Designing a minibinder against nitrogen regulatory protein P-II

The target is nitrogen regulatory protein P-II from Flavobacteriaceae, one of a family of signalling proteins that help control nitrogen metabolism. Its binding site spans helices, strands and loops, and mixes aromatic and aliphatic side chains with charged ones.

Target sequence: MKLLLITAVSDFEKEIKQLLKKVNVKSYSYNNVKGVSNTTTEELNSNWFGAEHIENDSVVFYVFVDKEKVDHFFEQVHLFNSKLDSVSKIHLASFNIEKHN

Starting binder, a helical protein of 93 residues: SREEAIAFLKELEKNTEKVIAKVESGEFLGIIHHNIRLISQKVEKYKEKPNFRKIIELARNMAAEKSEDYAVLRKQLKEYLKNVRKLLREVQN

Co-folded model of the target and the binder:
């Protein structure tokens, strides 16, 4: 079993739920947060949708998931992110769990 | 300055066209709404300029729109694009 931590702008909340359903993840928890991003001048010049400093309504997902589903979920997130022109990608990490119930 | 406004409006036109293309291709609604919200944030920097008032008002209305109907989004974006082009012509004169 692995722990997935997923963060994104709240605009992507429904899509994250759809991606989780697609890999047959049956349960998870999420909450609203504020996300902050400091964008470099170089990123601003190369991407019109970029911003210098943004505080965004964001979402965090906490997912206990079978190890076998992790690669498929990462692939789905990668495909979603490849459709974005902006720096506001879905951020995803997988963690080993020392002990779980 | 006038040059800065022209450059901004040209980029706004280009990026609005990109969002319309995403709508026409059936892109994820979350991506479309996110891009619309970013457009609204960008034009807010011009809220003190009277000639930008219309495109700021339209952008605020689009950003507040929660419709999942692509036809609604397409109509709003095309109206927005028309007004951006109108302002660009006015500034260039």
């Amino acid at each position: 079993m692995k722990l997935l931590l997923i963060t994104a702008v709240s605009d992507f909340e429904k899509e994250i739920k759809q991606l989780l359903k697609k890999v047959n993840v049956k349960s998870y928890s999420y909450n609203n947060v504020k996300g902050v991003s400091n964008t470099t001048t170089e990123e601003l010049n190369s991407n019109w949708f970029g911003a210098e400093h943004i505080e965004n309504d964001s979402v965090v997902f906490y997912v206990f998931v079978d190890k076998e589903k992790v690669d498929h979920f990462f692939e789905q997130v990668h495909l979603f992110n490849s459709k974005l022109d902006s720096v506001s990608k879905i951020h995803l990490a997988s963690f080993n769990i020392e002990k779980h119930n | 300055s006038r040059e800065e406004a022209i450059a901004f409006l040209k980029e706004l036109e280009k990026n609005t066209e990109k969002v319309i293309a995403k709508v026409e291709s059936g892109e994820f609604l979350g991506i479309i709404h996110h891009n619309i919200r970013l457009i609204s944030q960008k034009v807010e920097k011009y809220k003190e300029k009277p000639n930008f008032r219309k495109i700021i008002e339209l952008a605020r209305n689009m950003a507040a729109e929660k419709s999942e109907d692509y036809a609604v989004l397409r109509k709003q974006l095309k109206e927005y694009l028309k007004n951006v082009r109108k302002l660009l012509r006015e500034v260039q004169n």

The binder's first helix lies against target W48 and F49, while its second helix and the preceding loop reach target residues including D11, F12, E15, F80, K83 and L84. Every structure and outcome here is a prediction drawn from a modelled interface, not a measurement. Each round makes substitutions in the reference, the best design so far, and is judged against it.

1. What does K22M+L38N do to the starting design? Binder K22 forms a salt bridge with target D85 and a hydrogen bond to the backbone of K83, while binder L38, in helix 2, rests against target F49. The variant ranks far lower. It cannot be placed reliably on the target, so its contacts are unknown. Losing either the charge or the hydrophobic side chain could be responsible, and neither substitution is kept.

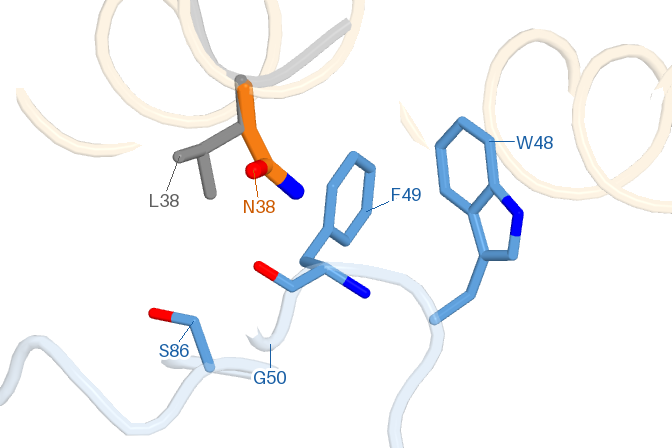
L38N is overlaid on the starting pose near target W48, F49, G50 and S86, with the old side chain gray, the new one orange and target residues blue. These views use one predicted model apiece and draw its polar contacts as dashes; the text goes by what most predictions agree on, which may be fewer bonds.

2. How does N15Q fare in helix 1? Binder N15 lies against target W48 and F49. The predicted effect is positive, and this variant becomes the reference. Q15 meets the same two rings. Glutamine keeps the amide and adds one methylene, so the extra reach may let it settle more closely against them.

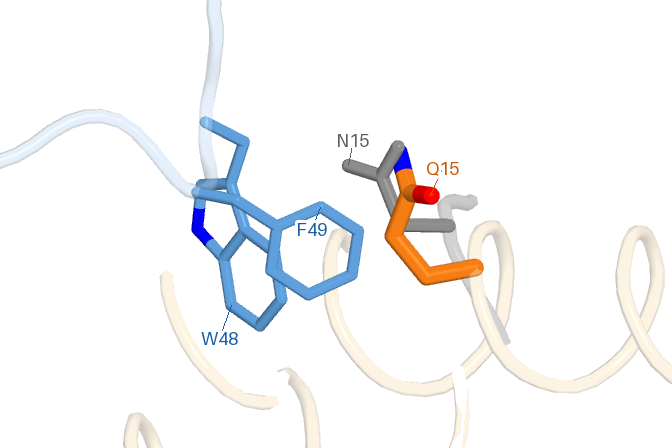
N15Q is shown beside target W48 and F49.

3. What follows from N35Y+Q92E? Binder N35, in helix 2, only grazes target F49, and binder Q92, in helix 4, has no lasting target contact. The pair brings a predicted gain, and both substitutions are carried forward. Y35 lies against target F49 and V87 and hydrogen-bonds to the backbone of D85, while E92 stays out of contact. The tyrosine's ring and hydroxyl are the likelier cause, though this round alone cannot separate the two changes.

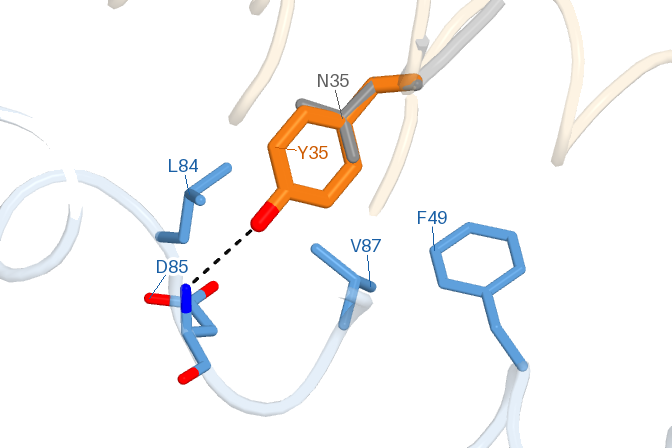
N35Y appears with target F49, L84, D85 and V87.

4. Where does L38F rank? Binder L38 now touches both F49 and V87 of the target. The variant ranks far lower and is set aside. F38 keeps both partners, and binder K42 even adds a hydrogen bond to the backbone of target G50, so the contacts do not explain the loss. A rigid ring may fit this space less well than leucine.

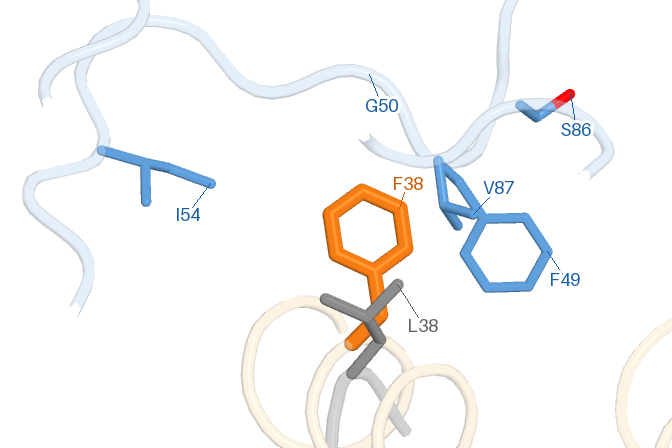
L38F is drawn among target F49, G50, I54, S86 and V87.

5. What happens with F28L+L38Q? Binder F28, in the loop before helix 2, touches target E15, F80 and K83, and binder L38 meets target F49 and V87. The result is a large predicted loss. L28 no longer reaches K83 and Q38 gives up V87, although binder E27 and K42 gain polar contacts. Reduced hydrophobic packing at either position is a plausible cause.

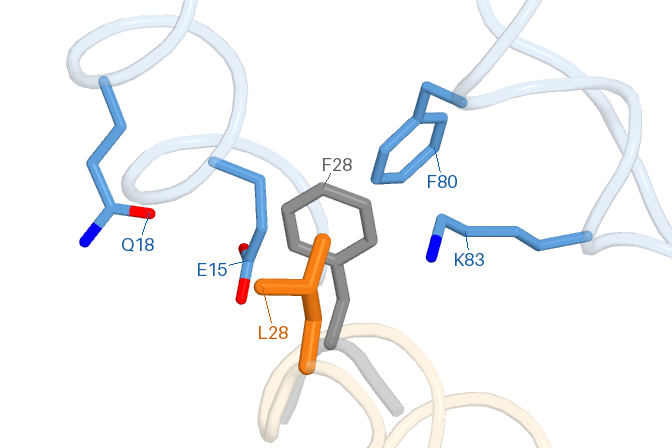
F28L is shown with target E15, Q18, F80 and K83.

6. How does helix 1 respond to E11V+K22W? Binder E11 lies against target W48, and binder K22 hydrogen-bonds to the backbone of target K83. The predicted effect is strongly negative. V11 still meets W48, but W22 only brushes K83. Binder H34 also loses target V87, while two salt bridges appear elsewhere. The missing hydrogen bond may matter, but the valine's share is unknown.

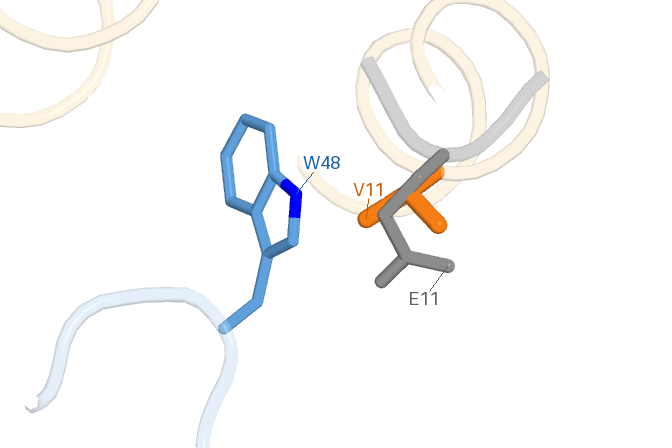
E11V sits next to target W48.

7. What is the effect of Y35L+N61R? Binder Y35 contacts target F49 and V87 and bonds to the D85 backbone, whereas binder N61, in helix 3, has no regular partner on the target. This variant ranks lower. L35 makes only glancing contact with F49 and V87 and has no hydroxyl to offer, while R61 remains unengaged. That suggests hydrophobicity alone is not enough at position 35.

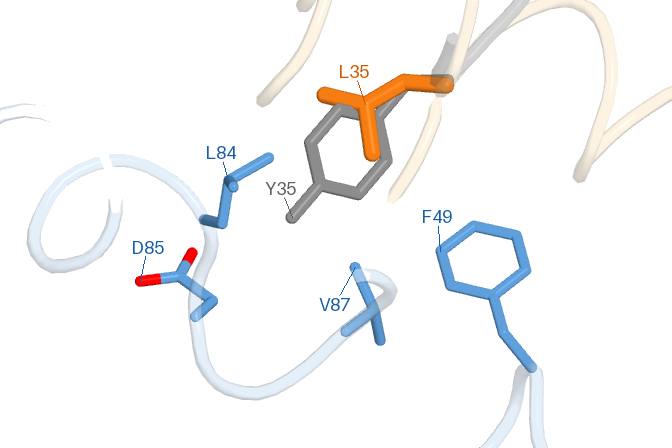
Y35L is pictured near target F49, L84, D85 and V87.

8. How does F28H+H34Y compare with the reference? Binder F28 touches target E15, F80 and K83. Binder H34, in helix 2, sits among target V9, D11, F12 and V87 and hydrogen-bonds to D11. The pair ranks higher and joins the reference. H28 keeps the same neighbours, while Y34 adds contact with target S88 and trades the D11 bond for one to the S88 backbone. Binder E27 also gains a salt bridge with target K83. Tyrosine's longer reach may help, but neither substitution is tested alone.

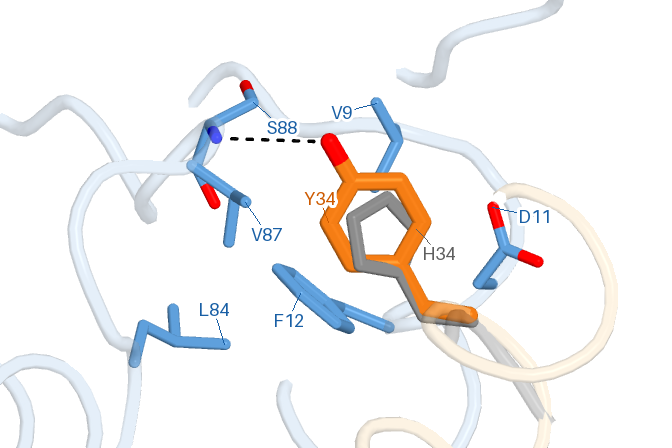
H34Y is surrounded by target V9, D11, F12, L84, V87 and S88.

9. What comes of I31V, a difference of one carbon? Binder I31, in helix 2, nestles against target F80, K83 and L84. The predicted loss is large. V31 retains F80 and L84 but misses K83. In addition, binder E27 parts from target K83 and binder L38 from target V87. Isoleucine seems to fill this patch in a way that also seats its neighbours.

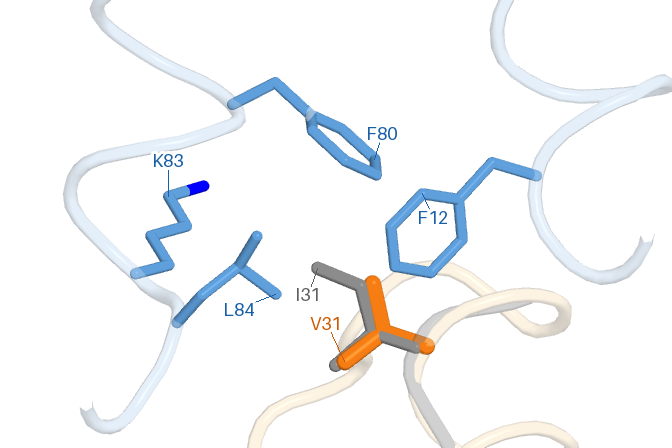
I31V is shown against target F12, F80, K83 and L84.

10. What do the adjacent substitutions G30V+I31W produce? The backbone of binder G30 hydrogen-bonds to target E15, and binder I31 meets target F80, K83 and L84. The design ranks far below the reference. No dependable bound arrangement emerges, so there are no new contacts to interpret. Both side chains grow, and crowding where helix 2 approaches the target is a reasonable guess.

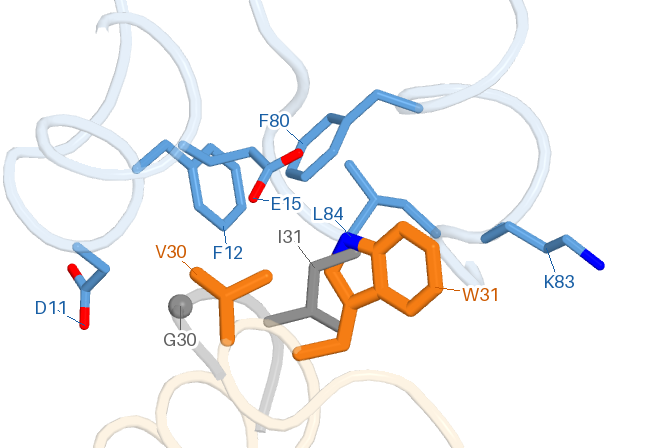
G30V+I31W is drawn with target D11, F12, E15, F80, K83 and L84.

11. Does L38I, an exchange between isomers, change the ranking? Binder L38 spans target F49 and V87. The predicted effect is negative. I38 touches only F49, binder I31 loses target K83, and a salt bridge between binder K18 and target D85 disappears. Since size and hydrophobicity hardly change, the position of the branch probably matters, in keeping with the sensitivity to shape suggested by L38F.

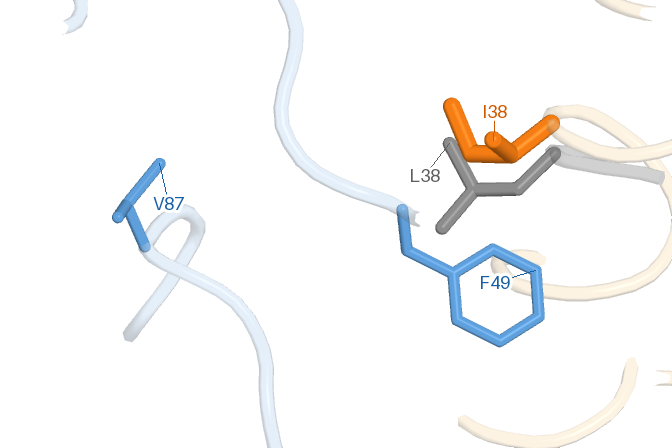
L38I appears beside target F49 and V87.

12. Where does L12F+Y34M leave the design? Binder L12 touches target W48, and binder Y34 contacts target V9, D11, F12, V87 and S88, bonding to the S88 backbone. It ranks lower. The new phenylalanine still meets W48, but M34 loses V9, V87 and the hydrogen bond. Binder K18, K22 and R37 each lose a polar contact too. A flexible methionine may be a poor stand-in for a ring with a hydroxyl, though L12F could contribute.

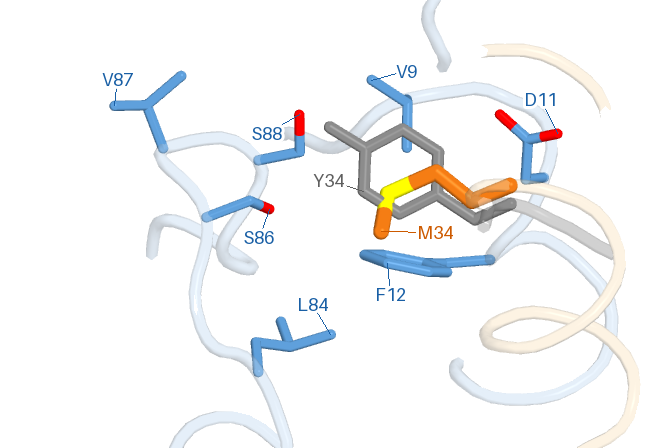
Y34M is shown among target V9, D11, F12, V87 and S88.

13. How does G30T+I31Y turn out? Binder G30 offers its backbone to target E15, next to binder I31 on target F80, K83 and L84. A large predicted loss follows. T30 touches target F12 and F80 but lacks the E15 bond, while Y31 keeps the isoleucine's partners and bonds to the F80 backbone. Binder H28 and R37 gain contacts, but binder K18, K22 and E27 lose some with target D85 and K83. The added bulk may shift the binder on the site.

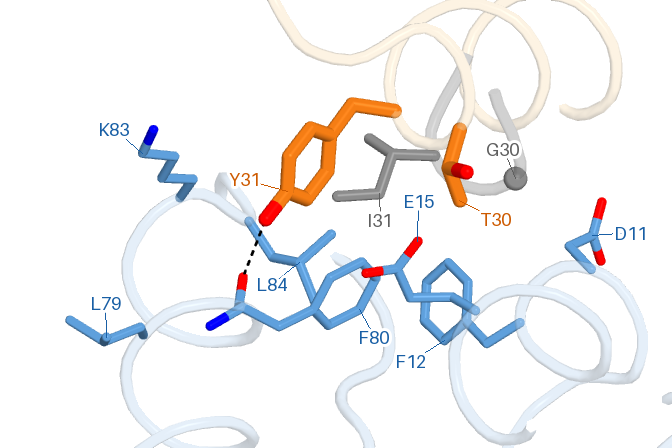
G30T+I31Y is pictured with target F12, E15, F80, K83 and L84.

14. What does E11M+I39E bring? Binder E11 rests on target W48, and binder I39, in helix 2, on target F49. The outcome is a predicted loss. M11 stays with W48, but E39 scarcely reaches F49, and binder K18 loses its salt bridge to target D85. A carboxylate probably suits this aromatic surface less well than isoleucine does, although the two changes are not separated.

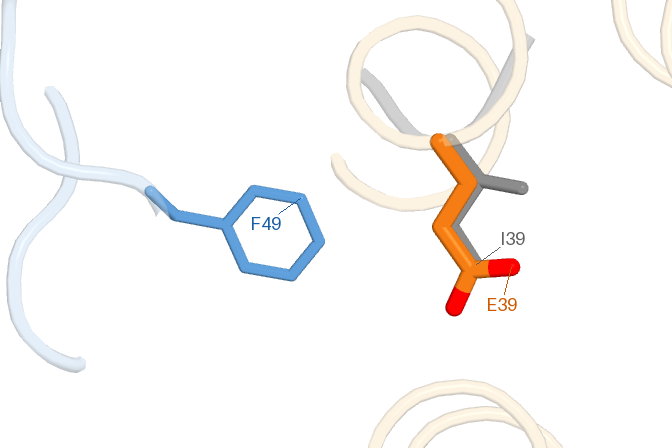
I39E is drawn next to target F49.

15. Which way does Q15S move the prediction? Binder Q15 lies along target W48 and F49. The variant ranks lower. S15 still touches both, so the partners alone do not account for the difference. Together with N15Q, the result suggests that glutamine's length covers these rings better than a shorter polar side chain can.

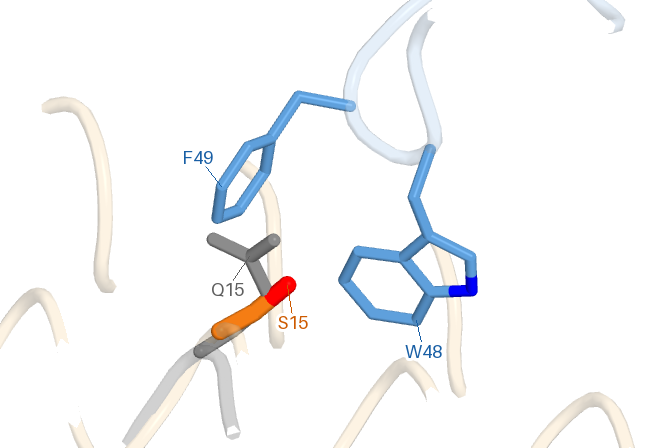
Q15S appears with target W48 and F49.

16. What is predicted for E27M+I31Y? Binder E27, in the loop, lies against target K83 and forms a salt bridge with it, while binder I31 meets target F80, K83 and L84. The effect is strongly negative. M27 touches K83 without the charge pairing, and Y31 again bonds to the F80 backbone. Binder K22 switches from target K83 to D85, which binder K18 releases, and binder L38 loses target V87. Both I31Y variants fare poorly, casting suspicion on the tyrosine without isolating it.

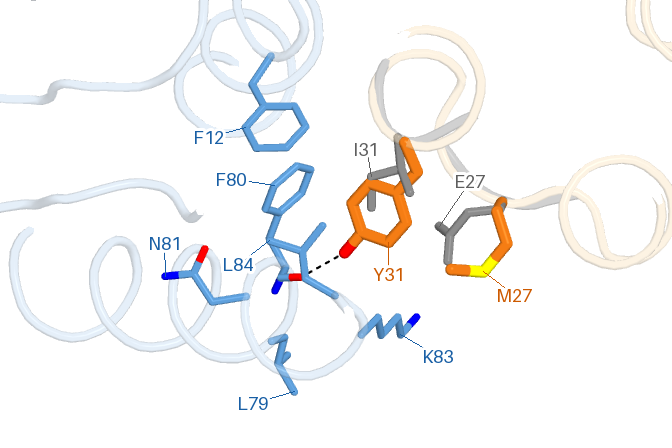
E27M+I31Y is shown near target F12, F80, K83 and L84.

17. How does the interface respond to E11D+L12Q? Binder E11 and L12 both lie against target W48. The variant ranks far lower. Neither new residue holds a target contact, binder F8 also leaves W48, and binder Q15 leaves both W48 and F49, although binder Y35 gains a hydrogen bond to target D85. A shorter acid and a polar replacement for leucine probably offer too little nonpolar surface to hold the tryptophan against helix 1.

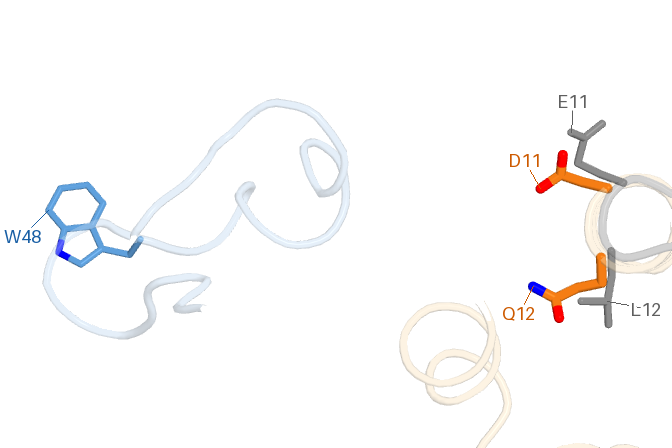
E11D+L12Q is drawn beside target W48.

18. What does Y35N do on its own? Binder Y35 lies on target F49 and V87 and hydrogen-bonds to the D85 backbone. Restoring the starting asparagine gives a large predicted loss. N35 makes no persistent target contact, binder Y34 loses target V87 and its bond to S88, and binder K18 loses target D85, though binder K42 gains target F49. Because Q92E stays in place, this isolates the value of Y35, which appears to support its neighbour as well as make its own contacts.

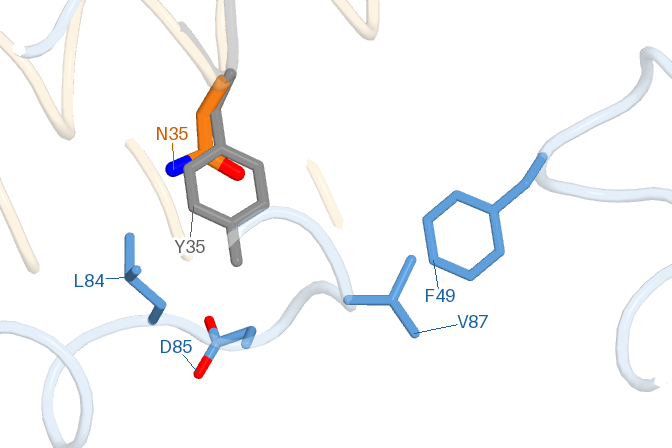
Y35N is shown with target F49, L84, D85 and V87.

The best design is the reference from round 8. It carries N15Q+F28H+H34Y+N35Y+Q92E, ranks far higher than the start, and has a confidently predicted interface.

Final sequence: SREEAIAFLKELEKQTEKVIAKVESGEHLGIIHYYIRLISQKVEKYKEKPNFRKIIELARNMAAEKSEDYAVLRKQLKEYLKNVRKLLREVEN

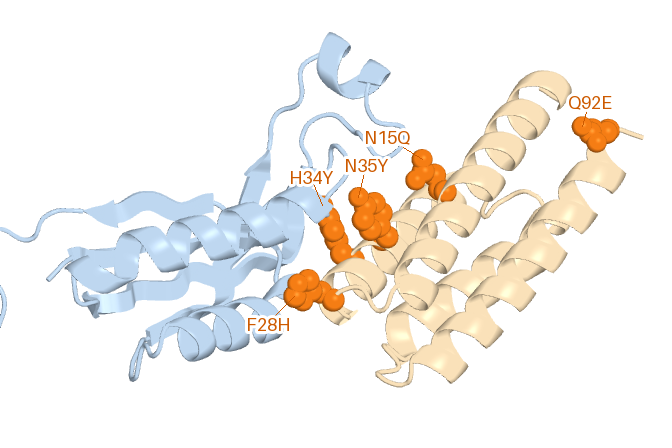
The whole final complex shows the target in pale blue and the binder in pale orange, with side chains that differ from the start as orange spheres.

The predictions favor a binder whose second helix fits the target closely. They prefer isoleucine at 31 against target F80, K83 and L84, and leucine at 38 against target F49 and V87, and even near relatives rank lower at both. Tyrosine at 35 combines ring packing with a bond to the target backbone. Tyrosine at 34 does likewise, though its gain comes together with histidine at 28. With less certainty, since they change only in pairs, binder position 30 appears to suit glycine and position 39 a hydrophobic residue.

On helix 1, the predictions favor glutamine at 15 and enough nonpolar surface at 8, 11 and 12 to cradle target W48. Around these contacts, the best model pairs binder K18, E27, R37 and E68 with target D85, K83, D11 and K14 respectively, and binder K22 with the target K83 backbone. The predictions argue against added bulk at binder positions 30 and 31, a ring at 38, smaller side chains at 15, 31 or 35, and polar replacements at 12, 38 or 39. An extra hydrogen bond is no assurance of a predicted gain when the surrounding fit is disturbed.